Computed effects of sequence edits in a 94-residue minibinder against a bacterial DUF4065 domain-containing protein

Target sequence: MLSAITVANFFVNKGLENNKEDMTPMKVLKLSYIAYGWYLALFDKKLFNESIQAWQYGPVIPGVYNAFKSYGNSRISSPFLNGEIIPNDIEKFLNKIWEVYNAYSGWQLSAITHQPNTPWSKTWQGIPNAVISDEIIKTHYLELARR
Starting binder sequence: MKELKLGGKDYEKELKKKKEEIDKNPKKLIKEALRYLKESLPEIKDKELKEKAEKLIDRVENEPIPASEYGELYLELDFVLFEVADEKIKEEEQ

Predicted structure:
Amino acid sequence: MLSAITVANFFVNKGLENNKEDMTPMKVLKLSYIAYGWYLALFDKKLFNESIQAWQYGPVIPGVYNAFKSYGNSRISSPFLNGEIIPNDIEKFLNKIWEVYNAYSGWQLSAITHQPNTPWSKTWQGIPNAVISDEIIKTHYLELARR
Amino acid sequence: MKELKLGGKDYEKELKKKKEEIDKNPKKLIKEALRYLKESLPEIKDKELKEKAEKLIDRVENEPIPASEYGELYLELDFVLFEVADEKIKEEEQ
């Protein structure tokens, strides 16, 4: 089971390899959250152990936010080194997430994950850091998988 | 191993449609984010964060902003809102 930062590092490195200038902390965070949701739906397993939290303005992975927040809304210029290696099967999965979502901007991904009828909206009731349950996330992405 | 697929043909079409809806209504998203930031402003404790929020509000309300910059503007608003939320969470942990 990977750390959430290792998943985020995958997307940071993909952005660097592809010269993507829009790989901000928020885009990387949203890609990591989306990957977590699809992994739950496709494999019935947690991609990482950290909780997804409902903050007032969207879903957050606190460890990923804290690791990269110093970049503000600017492009991340290097991964947050932690020595973890991504297994080949998970790398294949993360490549698929990249293929589908990398063309969408951070603001489009933020807006999509902050919409009505999302795991965030079903969790947010004014509690500043409520955990978005794996059940709510999995149910949402299973529904998407059927489309 | 099964074919790795996030959804069917309909999912990608729906995702693209949602992108188009968001692109069609960028001012609505900006207006919403601005309202939240203004509501939060009196509660911001960190001086630098409060000044950043005030400058951003002033820019959004009082400067002409080209349509090509709406995406970046939303990202700025969104990030500041997450900084405000982070501050509030940290205060409650103390």

The target was a DUF4065 domain-containing protein from Bacteria, and the binder was a small helical protein. In the starting model, the binder's N-terminal loop and helix 1 lay along target residues Trp38, Lys96, Ile97, Val100, Tyr101, Leu144 and Arg147. Further along helix 1, and at the start of helix 4, the binder met Trp107, Ala111 and Ile112 of the target. The rest of helix 4 covered Met26, Trp55, Tyr57, Tyr65 and Lys69, with helix 2 adding contacts to Trp107 and Tyr57. The site was therefore rich in aromatic side chains, with positive charges at Lys69, Lys96 and Arg147.

The structures and the binding outcomes below were all computed, the latter from a structure prediction model's own assessment of each interface; nothing was measured. Edits were made to the best design so far, called the parent sequence.

Trial 1 combined P26F, at the start of helix 2, with D86F, in helix 4. Within the binder, the P26F and D86F change was predicted to decrease its affinity for the target by a large margin, and the parent sequence was kept. In the parent sequence, Pro26 made only slight contact with the target's Trp107, whereas Asp86 formed a salt bridge with Lys69 and lay against Trp55 and Tyr65. The variant gave no reliable placement, so its new contacts cannot be described. Phenylalanine carries no charge to pair with Lys69, which may have contributed.

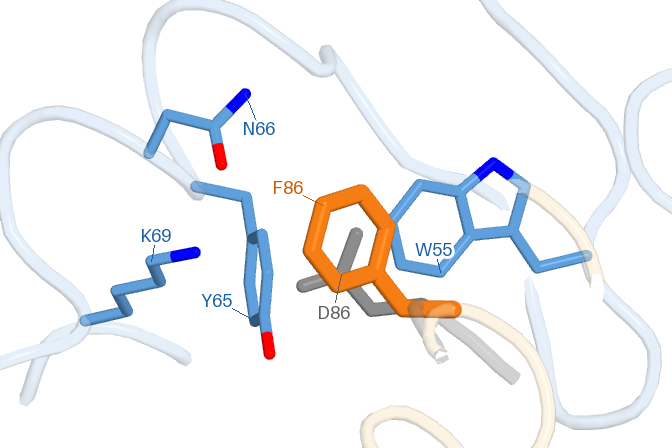
Close-up of D86F, with the variant laid onto the earlier design's pose, the old side chain in gray, the new one in orange, and target residues Trp55, Tyr65, Asn66 and Lys69 in blue. These views use one predicted model apiece and draw its polar contacts as dashes; the text goes by what most predictions agree on, which may be fewer bonds.

Trial 2 made three edits in helix 1, Y11W, E14R and K19R, and one near the end of helix 4, E93K. The variant was predicted to bind the target worse than the parent sequence, which was retained. Tyr11 had touched Trp38, Tyr101, Leu144 and Arg147 of the target and hydrogen-bonded to Tyr101; Trp11 kept the first three contacts but lost that bond. Glu14 had formed a salt bridge with Arg147, and Arg14 instead hydrogen-bonded to that residue's backbone. Arg19 still lay by Tyr104 and Gln108, and residue 93 made only slight contact either way. Placing a positive side chain beside Arg147 plausibly cost favorable charge pairing.

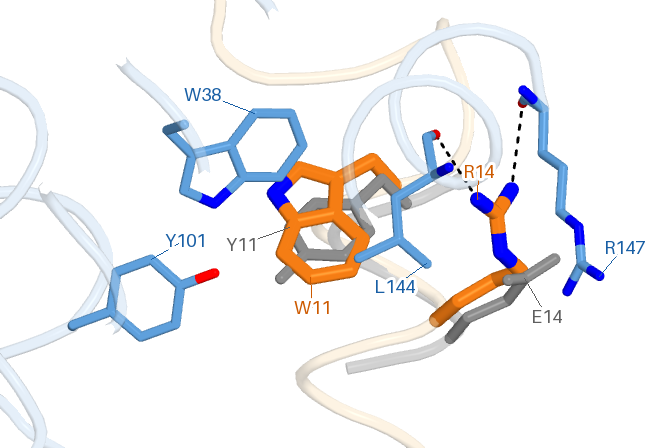
Close-up of Y11W and E14R, with target residues Trp38, Tyr101, Leu144 and Arg147.

Trial 3 brought together L6I in the N-terminal loop, Y11F and L15Y in helix 1, and K90E in helix 4. The binder with these four edits was predicted to underperform the parent sequence by a large margin and was set aside. Leu6 had sat among Trp38, Lys96, Ile97, Val100 and Tyr101 of the target; Ile6 lost the last two and gained Phe93. Phe11 kept Tyr101 but lost Trp38, Leu144 and Arg147, along with the hydrogen bond to Tyr101, which a phenylalanine side chain cannot make. Tyr15 retained Tyr104 only, and Glu90 had no steady partner. The separate contributions cannot be told apart.

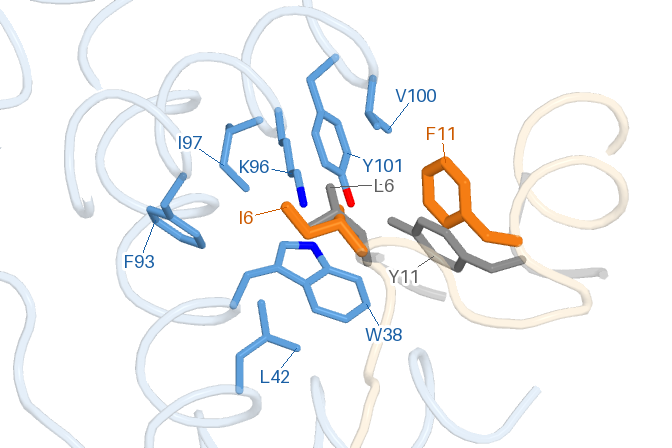
Close-up of L6I and Y11F, with target residues Trp38, Leu42, Phe93, Lys96, Ile97, Val100 and Tyr101.

Trial 4 paired K18E in helix 1 with three helix 4 edits, E76I, V80A and E83Q. Within the binder, the combined change was predicted to decrease its affinity for the target, so none of the four was carried forward. Residue 18 rested against the target's Ile112 as either lysine or glutamate. Residue 76 remained at the margin of Asn73, residue 83 at the margin of Tyr65, and residue 80 had no steady target contact before or after. These nearly unchanged contacts do not explain the result.

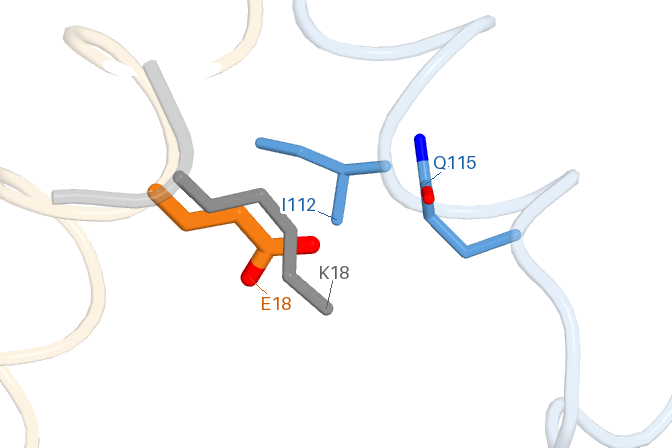
Close-up of K18E, with target residues Ile112 and Gln115.

Trial 5 tested L29H and Y36F in helix 2 with E76S and A85Y in helix 4. The variant was predicted to bind the target worse, and the parent sequence stayed in place. His29 still met Trp107 of the target, and Phe36 still met Tyr57. Ser76 gained a hydrogen bond to Asn73, while the much larger Tyr85 added Gln56 and Trp124 to the Trp55 contact made by Ala85. More contacts thus accompanied a poorer prediction, and the contact pattern does not show why.

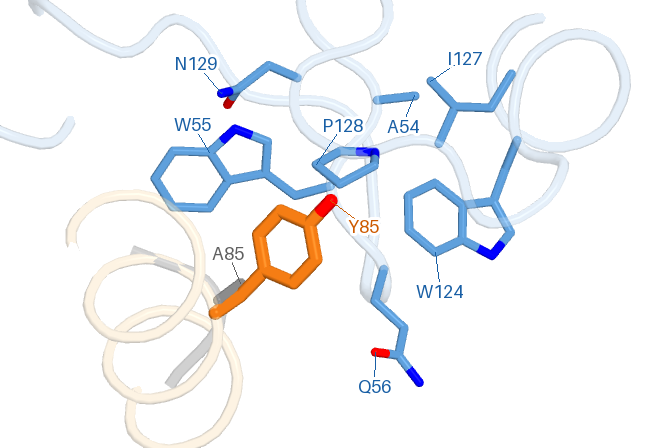
Close-up of A85Y, with target residues Ala54, Trp55, Gln56, Trp124, Ile127, Pro128 and Asn129.

Trial 6 joined I22R in helix 1 to S40E in helix 2. The binder with I22R and S40E was predicted to underperform the parent sequence, which again went forward unchanged. Ile22 had nestled against Trp107, Ala111 and Ile112 of the target; Arg22 lost Ile112. Glu40 kept the hydrogen bond to Tyr57 made by Ser40 and added one to Gln56. Elsewhere, the salt bridge between the binder's Glu14 and the target's Arg147 disappeared. A charged arginine probably suits the nonpolar surface around Ile112 less well than isoleucine does, though S40E was not tested separately.

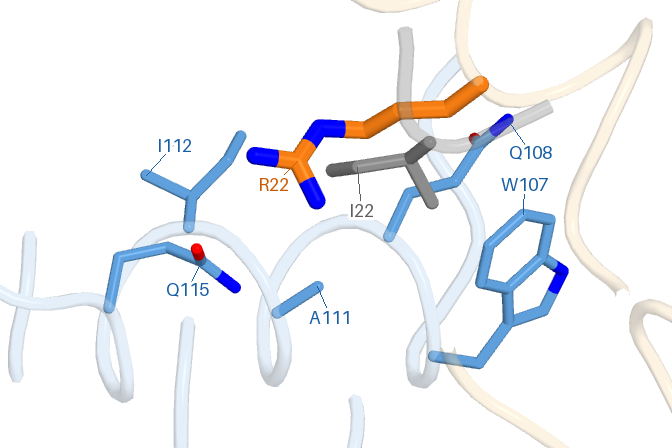
Close-up of I22R, with target residues Trp107, Gln108, Ala111, Ile112 and Gln115.

Trial 7 introduced L75E and E76Q, neighbors near the start of helix 4. Within the binder, the L75E and E76Q change was predicted to increase its affinity for the target, and both edits entered the parent sequence. Leu75 had touched only Gly106 and Trp107 of the target. Glu75 kept both, added Met26, and hydrogen-bonded through its side chain to Thr24 and to the backbone of Trp107. Gln76 made fuller contact with Asn73 than Glu76 had. The new polar contacts offer a likely reason, but the two edits were not separated.

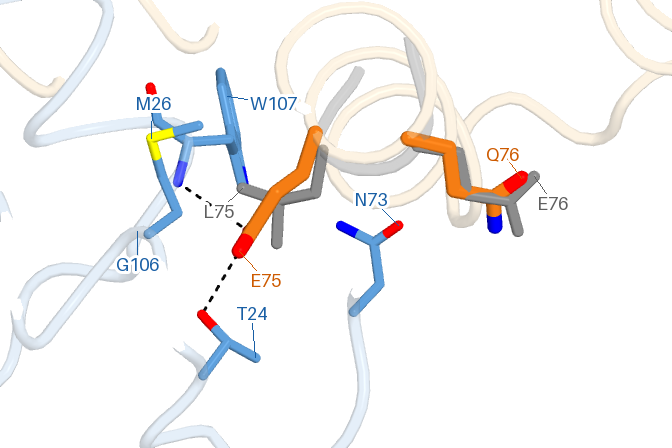
Close-up of L75E and E76Q, with target residues Thr24, Met26, Asn73, Gly106 and Trp107.

Trial 8 altered two helix 4 positions, L81W and D86E. The variant was predicted to bind the target far worse, and neither edit was adopted. Trp81 met Tyr57 of the target, as Leu81 had. Glu86 preserved the salt bridge with Lys69 and the contacts with Trp55 and Tyr65, and even gained a hydrogen bond to Tyr65. In helix 1, Lys18 and Ile22 of the binder both lost contact with Ile112. One possibility is that the added bulk of the two side chains disturbed the fit, but the local contacts alone do not account for so large a drop.

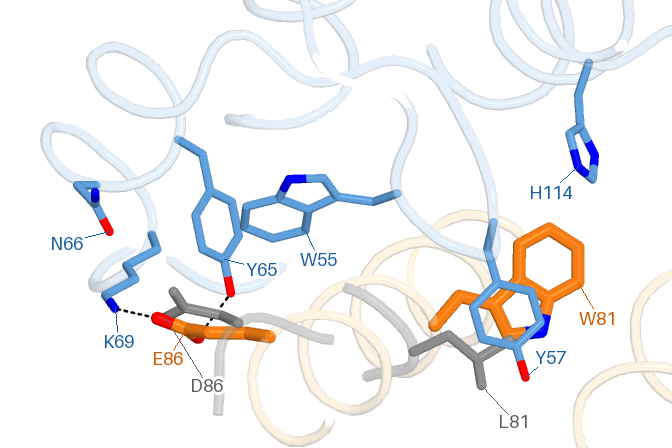
Close-up of L81W and D86E, with target residues Trp55, Tyr57, Tyr65, Asn66, Lys69 and His114.

Trial 9 combined L6I in the loop with E72F, E75H and F82Y in helix 4. The binder carrying them was predicted to underperform the parent sequence by a large margin, and all four were dropped. In the parent sequence, Leu6 filled the area around Trp38 and Ile97 of the target, Glu75 held its hydrogen bonds to Thr24 and Trp107, and Phe82 reached Met26, Lys30, Trp55, Tyr57, Gly58 and Val60. Glu72 made only slight contact with Trp107. No dependable placement emerged for the variant. Three well-connected positions changed at once, so the loss cannot be assigned to one.

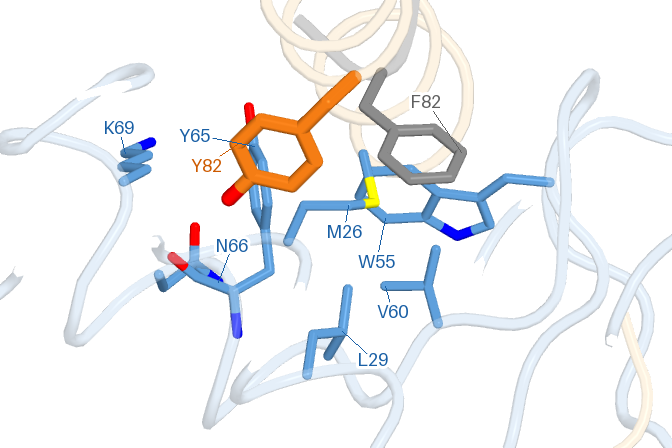
Close-up of F82Y, with the variant laid onto the earlier design's pose and target residues Met26, Leu29, Trp55, Val60, Tyr65, Asn66 and Lys69.

Trial 10 made M1R at the N-terminus and E14Q in helix 1. Within the binder, the M1R and E14Q change was predicted not to alter its affinity for the target appreciably, and the parent sequence was left as it was. Met1 had only grazed Lys92 of the target, and Arg1 had no steady partner. Gln14 still lay against Arg147 but, being uncharged, could not keep the salt bridge made by Glu14. That salt bridge may therefore have mattered little here, unless M1R offset its loss.

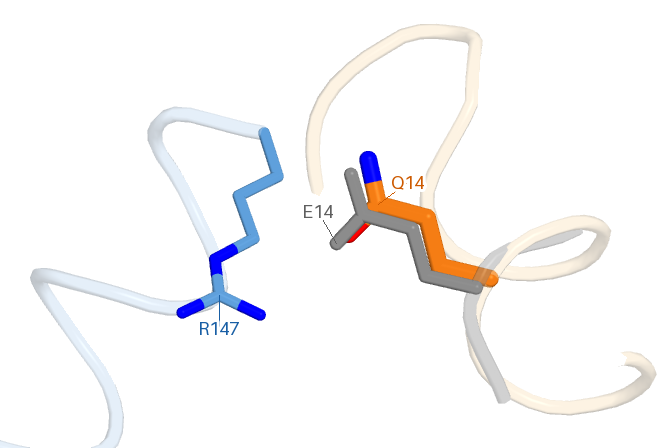
Close-up of E14Q, with target residue Arg147.

Trial 11 placed K18E in helix 1 together with D78T in helix 4. The variant was predicted to bind the target better, and both edits were carried forward. Glu18 stayed against Ile112 of the target, as Lys18 had. Asp78 had hydrogen-bonded to Ser110 and touched Met26; Thr78 gave up both and lay against Tyr57 instead. The binder's Tyr74 also gained contact with Ala111. An uncharged threonine may suit the aromatic face of Tyr57 better than aspartate. K18E had also appeared in the weaker combination of trial 4, so its own effect remains uncertain.

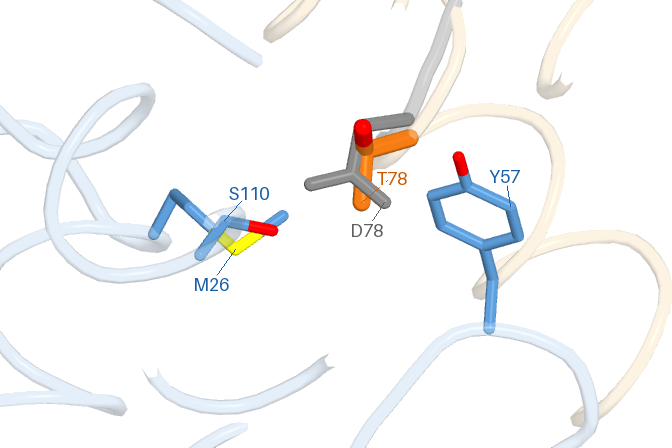
Close-up of D78T, with target residues Met26, Tyr57 and Ser110.

Trial 12 changed E3I in the loop and Y11Q, I22V and D23T in helix 1. The binder with these edits was predicted to outbind the parent sequence, and all four were kept. Gln11 replaced the broad contacts of Tyr11 with one side-chain hydrogen bond to the backbone of the target's Leu144. Val22 kept Ala111 and Ile112, lost Trp107 and gained Gln115. Thr23 lay against Trp107 and Gln108, without the hydrogen bond to Gln108 made by Asp23. Ile3 touched nothing steadily, but nearby Lys2 and Leu4 reached Arg146 and Ala145. The end of helix 1 may simply have settled differently, and no single edit can be credited.

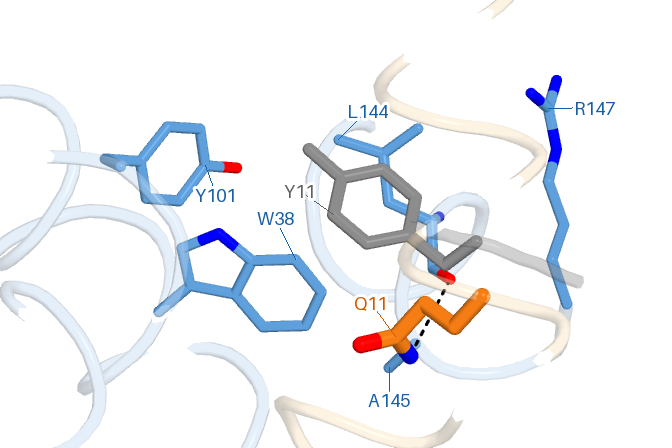
Close-up of Y11Q, with target residues Trp38, Tyr101, Leu144, Ala145 and Arg147.

Trial 13 tested T23R in helix 1 with Q76E in helix 4. Within the binder, the T23R and Q76E change was predicted to decrease its affinity for the target greatly, and the parent sequence was kept. Thr23 had rested against Trp107 and Gln108 of the target, whereas Arg23 had no steady contact. Glu76 fell back to slight contact with Asn73, which Gln76 had met more fully. The long, charged arginine was probably a poor replacement for the compact threonine, although Q76E may have contributed.

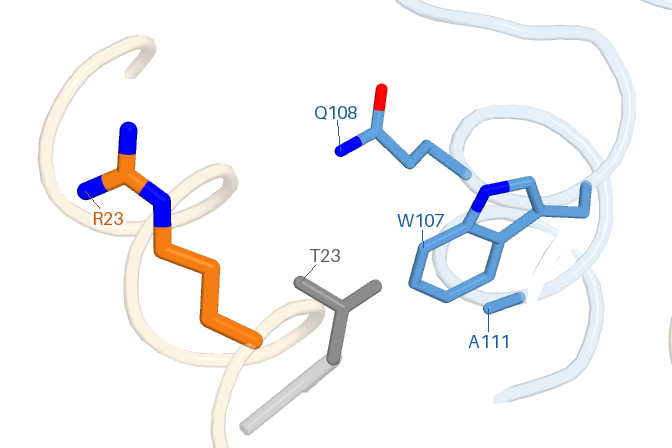
Close-up of T23R, with target residues Trp107, Gln108 and Ala111.

Trial 14 combined L29I in helix 2 with F82E in helix 4. The variant was predicted to bind the target far worse, and neither edit was retained. Leu29 made only slight contact with Tyr57, Trp107 and Ala111 of the target, but Phe82 was surrounded by Met26, Leu29, Lys30, Trp55, Tyr57, Gly58 and Val60. The variant had no trustworthy placement. A negative charge is likely to be unfavorable in such a largely nonpolar pocket.

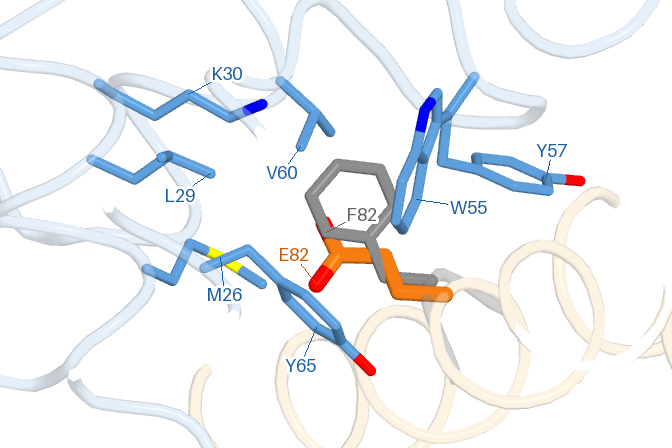
Close-up of F82E, with target residues Met26, Leu29, Lys30, Trp55, Tyr57, Val60 and Tyr65.

Trial 15 made two helix 1 edits, Q11F and T23E. The binder with Q11F and T23E was predicted to underperform the parent sequence, which remained in use. Phe11 regained Trp38 and Leu144 of the target but lost the side-chain hydrogen bond that Gln11 made to the backbone of Leu144. Glu23 kept Trp107 and hydrogen-bonded to Gln108. The binder's Glu14 regained its salt bridge with Arg147, while Lys2, Leu4 and Leu15 lost their contacts with Arg146, Ala145 and Leu144. The gains evidently did not compensate, and the contacts do not settle why.

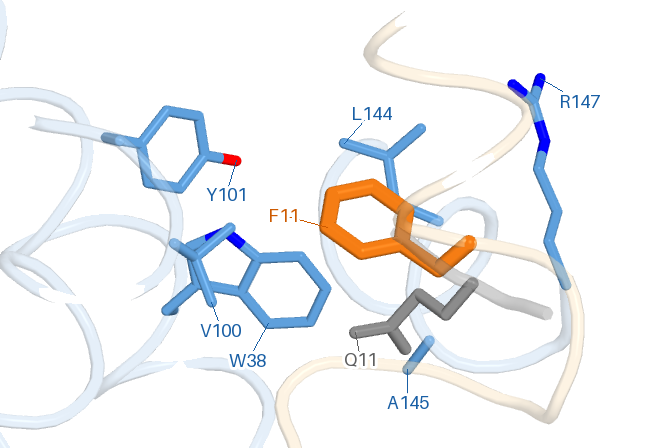
Close-up of Q11F, with target residues Trp38, Val100, Tyr101, Leu144, Ala145 and Arg147.

Trial 16 joined L6I in the loop, E32D in helix 2, and Y74N and E75K in helix 4. Within the binder, the combined change was predicted to decrease its affinity for the target sharply, and none of it was carried forward. Leu6 had contacted Trp38, Lys96, Ile97 and Val100 of the target; Tyr74 had contacted Tyr57, Trp107 and Ala111; and Glu75 had hydrogen-bonded to Thr24 and the backbone of Trp107. Glu32 was peripheral. No firm placement was obtained for the variant. Asparagine lacks the aromatic ring of Tyr74, a plausible part of the loss, but the effects were not isolated.

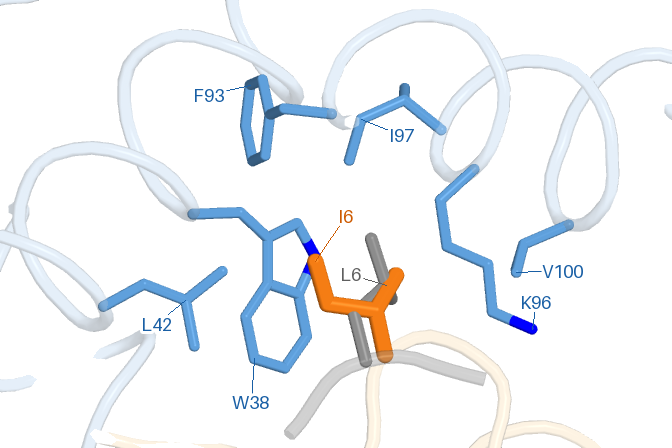
Close-up of L6I, with target residues Trp38, Leu42, Phe93, Lys96, Ile97 and Val100.

Trial 17 tested L29V in helix 2 with T78S, F82H and E83K in helix 4. The variant was predicted to bind the target far worse, and the parent sequence was left unchanged. Phe82 had the most extensive contacts of the four, around Met26, Trp55, Tyr57 and Val60 of the target; Thr78 touched Tyr57, and Leu29 and Glu83 were marginal. The variant could not be placed reliably. The more polar histidine probably suited the surroundings of Phe82 poorly, but the other edits may have added to the loss.

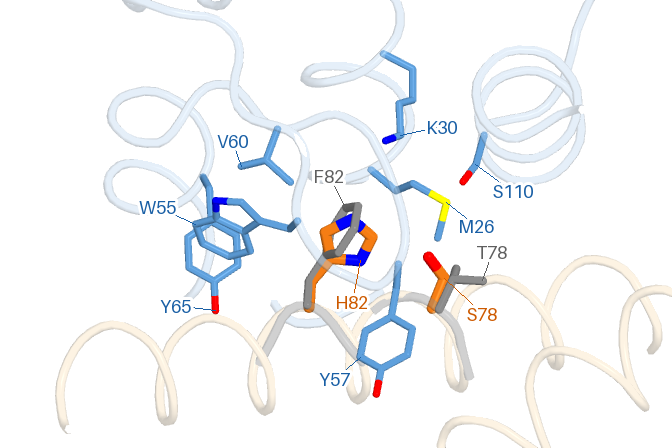
Close-up of T78S and F82H, with target residues Met26, Lys30, Trp55, Tyr57, Val60, Tyr65 and Ser110.

The best design overall was therefore the parent sequence left by trial 12. It carried E3I, Y11Q, K18E, I22V, D23T, L75E, E76Q and D78T, and was predicted to bind far better than the starting design.

Final binder sequence: MKILKLGGKDQEKELKKEKEEVTKNPKKLIKEALRYLKESLPEIKDKELKEKAEKLIDRVENEPIPASEYGELYEQLTFVLFEVADEKIKEEEQ

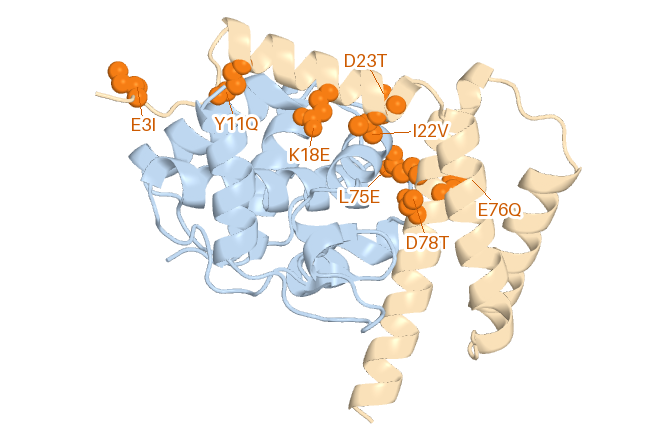
The whole final complex, with the target in pale blue, the binder in pale orange, and the side chains that differ from the start shown as orange spheres.

Taken together, the predictions favored a binder with a nonpolar core and selected polar contacts around it. Phe82 had the broadest contacts, and tyrosine, glutamate and histidine there all appeared in much weaker combinations, so a large, purely nonpolar aromatic is the safest choice. Leu6 likewise seems best left as leucine, since isoleucine appeared only in much weaker combinations. At position 22, a compact nonpolar side chain, isoleucine or valine, was favored over arginine. Asp86 was best kept, as both phenylalanine and the longer glutamate accompanied large losses. Facing Thr24 and Trp107, Glu75 was favored over leucine, histidine and lysine, and glutamine at position 76 and threonine at positions 23 and 78 belonged to the favored combinations. Gln11 was preferred in the final setting, but aromatic residues there were never tested alone. What to avoid, on this evidence, is charge or added polarity in the Phe82 pocket, arginine at positions 22 and 23, and the assumption that more contacts mean stronger predicted binding. Because nearly every lesson rests on combined edits, each remains provisional until single changes are examined.